Substitutions in a nanobody against a bacterial DUF7716 domain-containing protein

The starting design is a 126-residue nanobody (VHH), modelled with all three CDR loops against a DUF7716 domain-containing protein from bacteria. All structures are predictions, and effects on binding are computed from them rather than measured.

Target sequence: MIKFIGIKNLIDSKENLSDYGFIYTLRNDDVETREGLLKCTFLLPENENDELLIESNKDYKNWLESPTFTDVVNNYMENHSDAATHSLINAVLHYWNHDDFLD

Starting design: EVQLLESGGGLVQPGGSLRLSCAASGFTISKHQMSWVRQAPGKGPEWVSGIYHFSGITYYADSVQGRFTISRDNSKNTLYLQMNSLRAEDTAVYYCARVKFVGSFLGKVTVEIKSRGQGTLVTVSS

The two are predicted to dock like this:
Amino acid sequence: MIKFIGIKNLIDSKENLSDYGFIYTLRNDDVETREGLLKCTFLLPENENDELLIESNKDYKNWLESPTFTDVVNNYMENHSDAATHSLINAVLHYWNHDDFLD
Amino acid sequence: EVQLLESGGGLVQPGGSLRLSCAASGFTISKHQMSWVRQAPGKGPEWVSGIYHFSGITYYADSVQGRFTISRDNSKNTLYLQMNSLRAEDTAVYYCARVKFVGSFLGKVTVEIKSRGQGTLVTVSS
């Protein structure tokens, strides 16, 4: 099980994320605000045993799929060469709210 | 005005191959999660294969892994499904769909269908 505290650390590791599957958060984490995402615990299962552990525990919820998260960040960065972290977080929130990419 | 138009279905013998096409209009397929979903006679919908947004990473239901290949041509805004080594169990109406993935667990993918076409019938019979 790979863990990241805060979306800044997740963004910094985007090139090392899985090619498939969901990123998970704690059930009570706020994924709908910038302040919430800066404090979230992000969990990435590494194998089927990790997936079984997550499925068996109601303290977790799915968030974005790893490839979707990476696409959101990379698409924004390709259109904004000097994107600050707060702008990348806004792009992620835009996708979460609209199922569409912020350009 | 979103439209998805499937084609390429037909009658084929077991072990044969077919290539399905899906022409999309009213949206850009590389900006959305696209899938093939099938419905066999008397059964509910079954997710078959998907392709991610810009990355184009592909994945498959266990029942078709190694036999089917999803692909797209972004310049033609068209999604494809190459189906090889067809079996009687593959007989279904195949739908091209714009989807949102809502769950994935031990190879079982659950999707919400945002839009789909009318489907194309594939019949695998001796």
């Amino acid at each position: 099980m790979i863990k990241f505290i805060g979306i800044k650390n997740l963004i910094d590791s985007k090139e090392n994320l899985s090619d498939y599957g969901f990123i998970y958060t704690l059930r009570n984490d706020d994924v709908e605000t910038r302040e919430g995402l800066l404090k979230c615990t992000f969990l990435l299962p590494e194998n089927e045993n990790d997936e079984l552990l997550i499925e068996s525990n109601k303290d977790y919820k799915n968030w974005l799929e790893s490839p979707t998260f990476t696409d959101v960040v990379n698409n924004y960065m390709e259109n904004h060469s000097d994107a600050a972290t707060h702008s990348l977080i806004n792009a992620v929130l835009h996708y979460w709210n609209h199922d569409d990419f912020l350009d | 005005e979103v439209q998805l138009l499937e084609s390429g279905g037909g009658l084929v013998q077991p072990g044969g191959s077919l290539r399905l096409s899906c022409a999309a209009s009213g949206f850009t397929i590389s900006k959305h999660q696209m899938s093939w979903v099938r419905q066999a006679p008397g059964k509910g919908p079954e997710w078959v294969s998907g392709i991610y947004h810009f990355s184009g990473i592909t994945y498959y239901a266990d029942s078709v892994q190694g036999r089917f290949t999803i692909s797209r041509d972004n310049s033609k805004n068209t999604l494809y499904l190459q189906m090889n080594s067809l079996r009687a169990e593959d007989t279904a109406v195949y739908y091209c769909a714009r989807v949102k993935f809502v769950g994935s667990f031990l190879g079982k993918v659950t999707v919400e269908i945002k839009s789909r076409g009318q489907g194309t019938l594939v019949t695998v019979s001796s």

Numbering is sequential along each chain and follows no antibody scheme. Substituted positions always belong to the binder, and both chains begin with a phenylalanine numbered 101.

The binder covers a largely acidic surface. In CDR1, K31 pairs with target D103. CDR2 lies against the helical target residues P67, T68, D71 and N75 and the ring of target F101. CDR3 reaches from target D99, past E65 and F22, to a helical patch around L52 and E55. Each trial is compared with the parent sequence, meaning the best design at that point.

1. The first trial combines H to M at position 53 with F to Q at position 54. H53 touches target T68 and F101 and hydrogen bonds to Y95, while F54 rests on target N75 and F101. Against the parent sequence, the variant ties on predicted affinity and is not kept. M53 has similar neighbours, and Q54 leaves target F101 but packs against D71 and N75 and hydrogen bonds to E78 and the N75 backbone. Polar contacts may compensate for the lost aromatic packing.

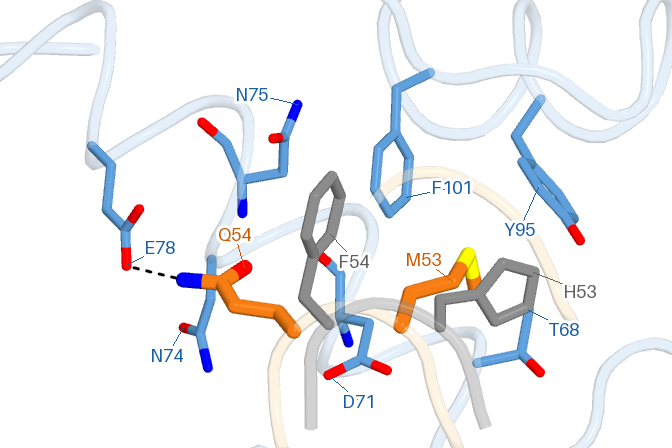
H to M at position 53 and F to Q at position 54, with old side chains gray, new ones orange and target residues, including T68, N75, E78 and F101, blue. Dashes in these pictures mark polar contacts in a single prediction; the text goes by what most predictions agree on, which may be fewer bonds.

2. K to Y at position 100 replaces a lysine that forms a salt bridge with target D99. The variant is predicted to bind less strongly than the parent sequence. It cannot be placed reliably on the target, but loss of the charge pair is a plausible cause.

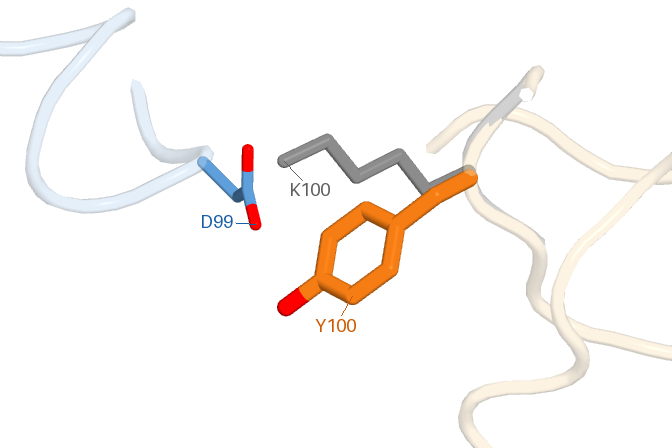
K to Y at position 100 beside target D99, with the variant laid onto the parent's pose.

3. F to Y at position 101 and S to A at position 104 alter residues that lie against target E65 and F22, respectively. There is reason to expect that the pair makes binding neither stronger nor weaker, and the parent sequence stays. Both contacts persist, suggesting that neither depends on the hydroxyl group added or removed.

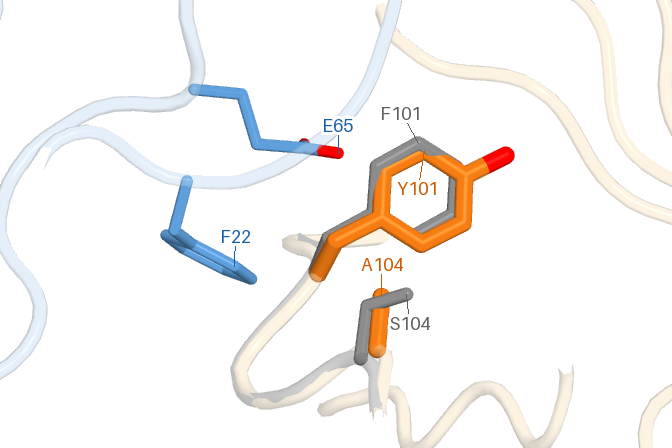
F to Y at position 101 and S to A at position 104, with target F22 and E65.

4. K to D at position 31 accompanies H to W at position 53. The lysine pairs with target D103, and the histidine sits among target T68, Y95 and F101. Together the substitutions are predicted to reduce affinity. No dependable binding geometry emerges, and either charge repulsion at position 31 or the bulk of tryptophan could be responsible.

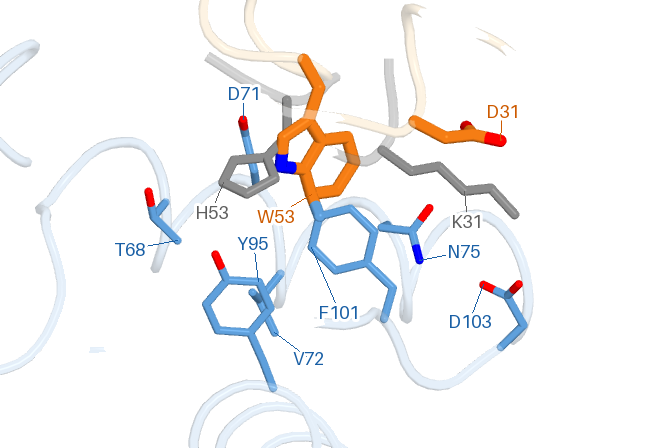
K to D at position 31 and H to W at position 53, with target residues including T68, Y95, F101 and D103.

5. This trial makes S to V at position 55 and V to L at position 102. S55 hydrogen bonds to target D71, and V102 makes a backbone hydrogen bond with target N62. The variant loses to the parent sequence on computed affinity. Its placement is uncertain. Valine lacks the serine hydroxyl that suits an aspartate, although the larger leucine may also contribute.

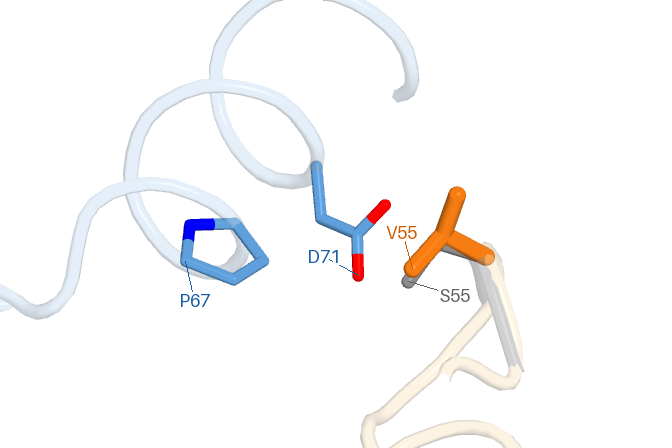
S to V at position 55, with target P67 and D71.

6. K to R at position 31 changes the residue paired with target D103. The variant is predicted to bind far more strongly and becomes the parent sequence. R31 keeps the salt bridge to target D103 and also engages D100. Its broad guanidinium group probably spans these neighbouring carboxylates in a way that the lysine amine does not.

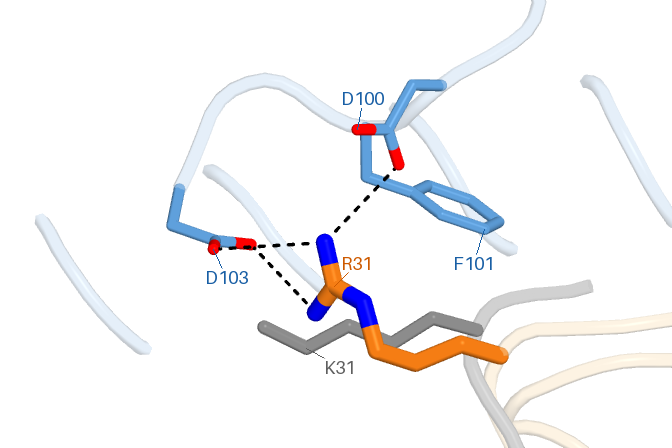
K to R at position 31, with target D100, F101 and D103.

7. F to V at position 54 is paired with V to T at position 102. In the new parent, F54 packs against target D71, N75 and F101, while V102 only grazes target F22 and N62. There is reason to expect much weaker binding. V54 retains only target F101, and T102 makes a backbone hydrogen bond with target N62. Lost packing on the helix is the likelier cause, though this trial does not separate the substitutions.

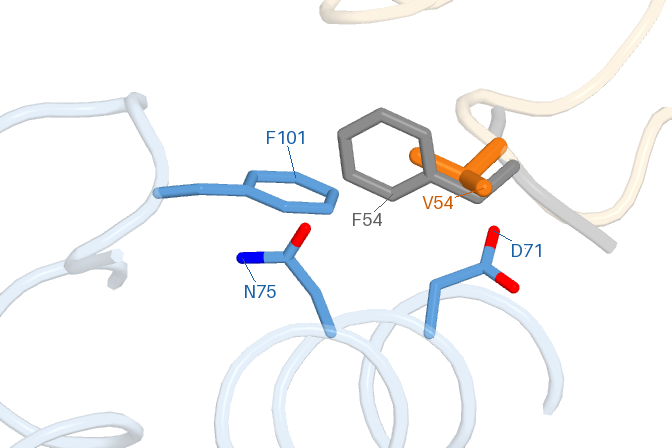
F to V at position 54, with target D71, N75 and F101.

8. F to V at position 54 now comes with F to L at position 101. F54 has the contacts just described, and binder F101 covers target Y20, G21, F22 and E65. Compared with the parent sequence, the pair is predicted to reduce affinity. V54 again lets go of target D71 and N75, and L101 keeps only target F22 and E65. Either smaller side chain could account for the loss.

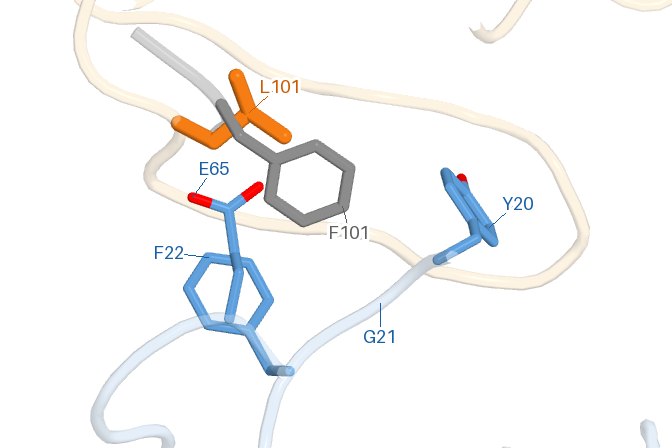
F to L at position 101, with target Y20, G21, F22 and E65.

9. R to Y at position 31 and S to D at position 104 replace the arginine bridging target D100 and D103 and a serine that brushes target Y20. The variant loses heavily on predicted affinity. The modelled complex is too uncertain to assign contacts, but removing a positive charge and adding a negative one probably suits this acidic surface poorly.

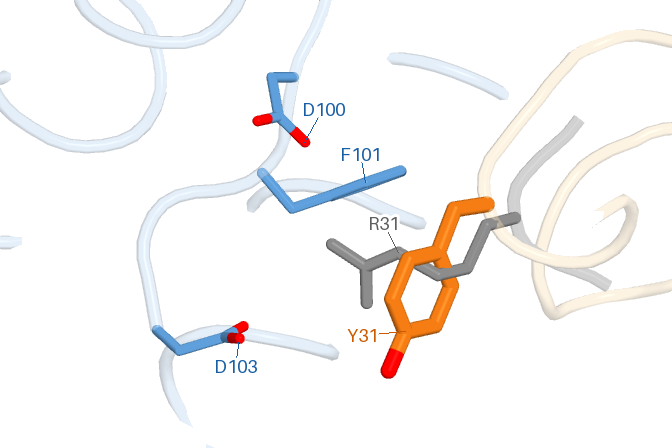
R to Y at position 31, with target D100, F101 and D103.

10. R to K at position 31 joins F to N at position 54, changing the partners of target D100 and D103 and of target D71, N75 and F101. The variant is modelled to bind far less strongly than the parent sequence. It has no reliable pose. Reversing the substitution of trial 6 could explain the drop, so the effect of asparagine remains unclear.

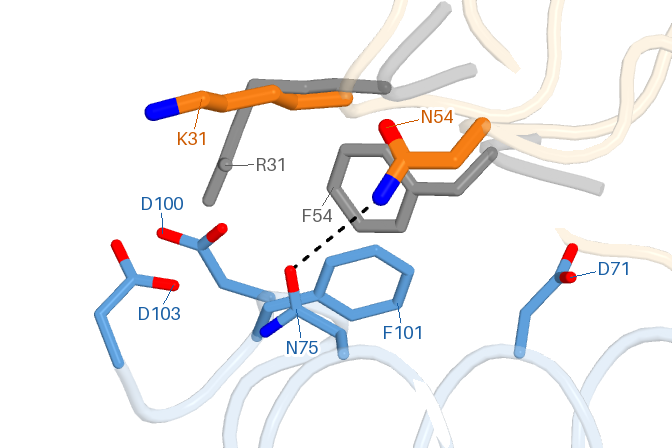
R to K at position 31 and F to N at position 54, with target D71, N75, D100, F101 and D103.

11. R to D at position 31 is combined with Y to K at position 59. R31 pairs with target D100 and D103, and Y59 leans on target Y20. Binding is expected to become much weaker. No trustworthy arrangement is found. An aspartate would likely be repelled by the acidic target loop, and loss of the tyrosine packing may add to the cost.

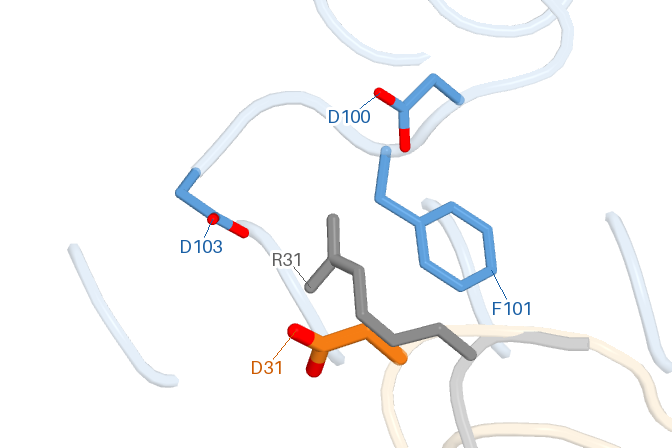
R to D at position 31, with target D100, F101 and D103.

12. R to K at position 31 and Q to F at position 33 alter the same arginine and a glutamine that hydrogen bonds to target E65. The pair is predicted to reduce affinity sharply. K31 touches target F101 and pairs with D103 but not D100, while F33 finds no stable partner. Both lost polar contacts probably matter.

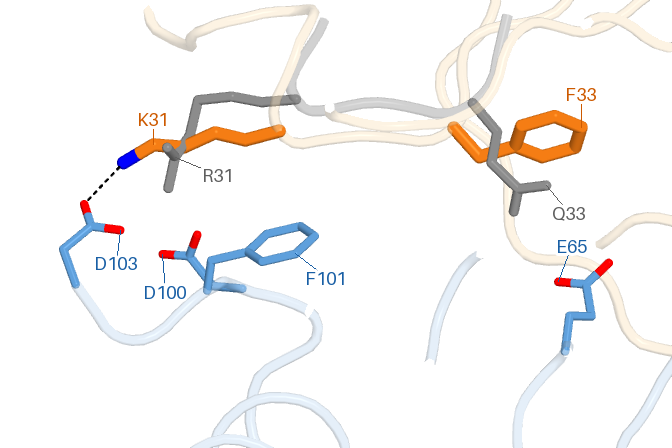
R to K at position 31 and Q to F at position 33, with target E65, D100, F101 and D103.

13. F to T at position 54 accompanies G to K at position 107. F54 rests on target D71, N75 and F101, whereas G107 has only marginal contact with target Y20 and E51. Against the parent sequence, the variant loses on predicted affinity. T54 keeps only target F101, and K107 stays peripheral, without a salt bridge. Like valine, threonine appears too short to pack against the helix.

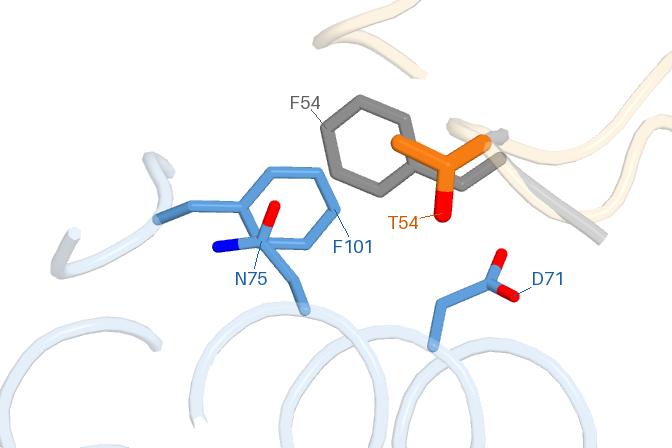
F to T at position 54, with target D71, N75 and F101.

14. S to Y at position 55 and F to A at position 105 replace a serine hydrogen bonded to target D71 and a ring lying on target L52 and E55. In the prediction, the variant binds far less strongly. Y55 packs against target P67 and D71 and hydrogen bonds to N74 instead, while A105 scarcely reaches target E51. The vacated helical patch and the lost bonds to D71 are both plausible causes.

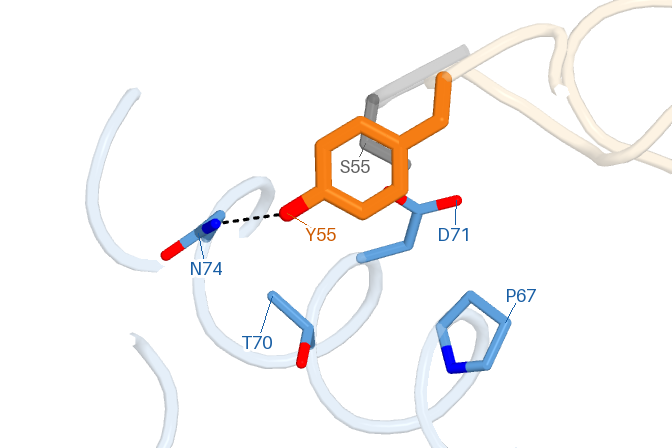
S to Y at position 55, with target P67, T70, D71 and N74.

15. F to V at position 54 is made alone, at the residue contacting target D71, N75 and F101. There is reason to expect that it makes binding much weaker. V54 only skims target D71, and binder F101 loses contact with target Y20 and G21. This substitution is therefore sufficient for a large predicted loss, probably because a short, branched side chain cannot fill the space occupied by the ring.

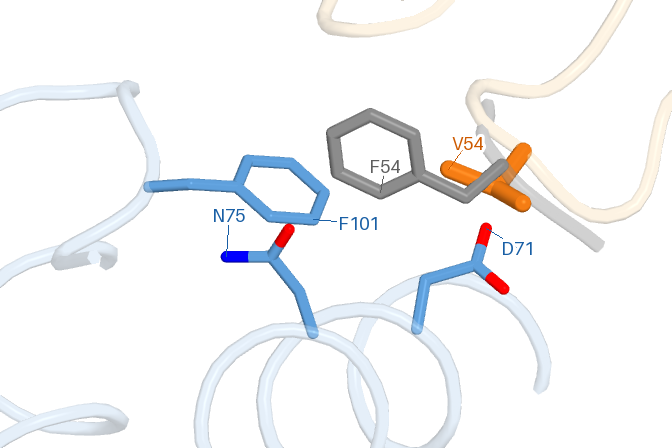
F to V at position 54, shown against target D71, N75 and F101.

16. F to L at position 101 is paired with S to Q at position 104. Binder F101 covers target Y20, G21, F22 and E65, and S104 lightly touches target Y20. The pair is predicted to enhance affinity, and both substitutions enter the parent sequence. L101 keeps target F22 and E65, while Q104 packs against target Y20 and F22 and hydrogen bonds to the G21 backbone. The longer glutamine seems to take over the surface that leucine leaves, although neither substitution is tested alone.

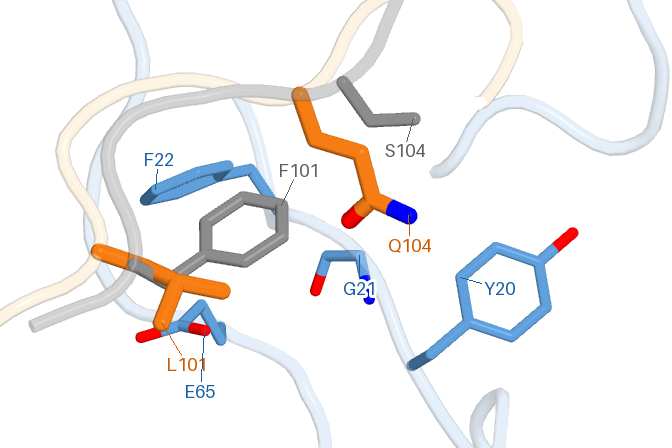
F to L at position 101 and S to Q at position 104, with target Y20, G21, F22 and E65.

17. This trial makes Y to R at position 52 and L to R at position 106. Y52 hydrogen bonds to target E65 and lies on P67, while L106 touches target E48 and makes a backbone hydrogen bond with E51. The variant loses by a wide margin on computed affinity. R52 forms a salt bridge with target E65, but R106 hardly contacts the target, and binder F54 and S55 lose their backbone hydrogen bonds with target D71. Complementary charge apparently does not make up for the disturbed fit.

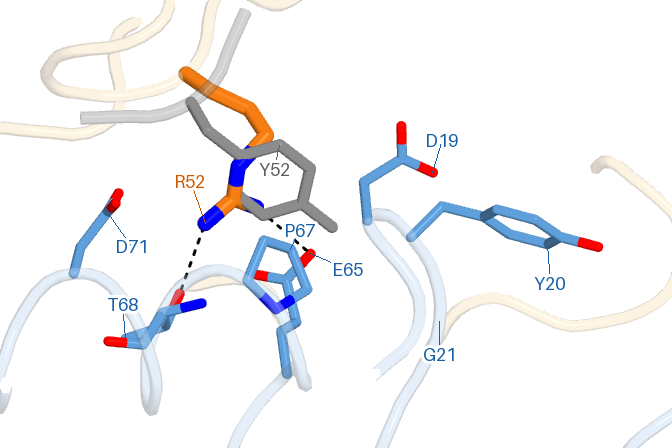
Y to R at position 52, with target residues including E65, P67, T68 and D71.

18. V to T at position 102 comes with F to I at position 105. V102 makes a backbone hydrogen bond with target N62, and F105 lies on target E51, L52 and E55. The variant is predicted to bind more strongly than the parent sequence, and both substitutions are kept. T102 preserves the backbone bond, I105 packs against target E51, I54 and E55, and binder L106 gains packing on target E51 and L52. Isoleucine may let the loop fit the helix more closely, but a contribution from threonine cannot be excluded.

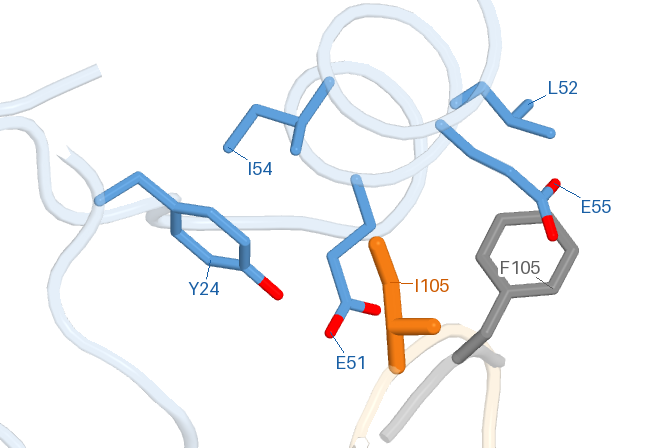
F to I at position 105, with target Y24, E51, L52, I54 and E55.

The best design is the variant from trial 18, which differs from the start by R31, L101, T102, Q104 and I105. Its interface is modelled with confidence, and its predicted binding is far stronger than that of the starting design.

Final design: EVQLLESGGGLVQPGGSLRLSCAASGFTISRHQMSWVRQAPGKGPEWVSGIYHFSGITYYADSVQGRFTISRDNSKNTLYLQMNSLRAEDTAVYYCARVKLTGQILGKVTVEIKSRGQGTLVTVSS

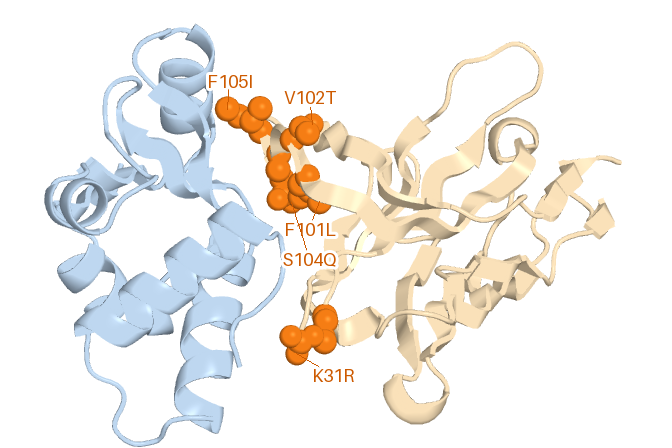
The final complex, with the target pale blue, the binder pale orange and the side chains that differ from the start as orange spheres.

The predictions most clearly favor arginine at binder position 31, where it bridges target D100 and D103. They also favor a side chain at position 54 long enough to pack against target D71 and N75. Phenylalanine does this while touching target F101, and glutamine is tolerated alongside M53. Around these positions, the favored design keeps K100 for the charge of target D99, Q33 and Y52 against target E65, H53 at target Y95, and a small serine at position 55 beside target D71. In CDR3, the evidence comes from pairs: leucine at 101 with glutamine at 104 suits the surface around target G21 and F22, and threonine at 102 with isoleucine at 105 holds target N62 while I105 and L106 cover the helical patch from target E48 to E55.

The predictions disfavor replacing R31, even with lysine, putting tyrosine in place of K100, and using short, branched residues at position 54. Variants that add acidic residues, enlarge position 55, shrink position 105 to alanine or put arginine at positions 52 and 106 also fare poorly, although these changes are seen only in combination. On this acidic target, positive charge appears useful where it reaches a carboxylate without disturbing nearby packing, and the patch around target L52 is best met with nonpolar side chains.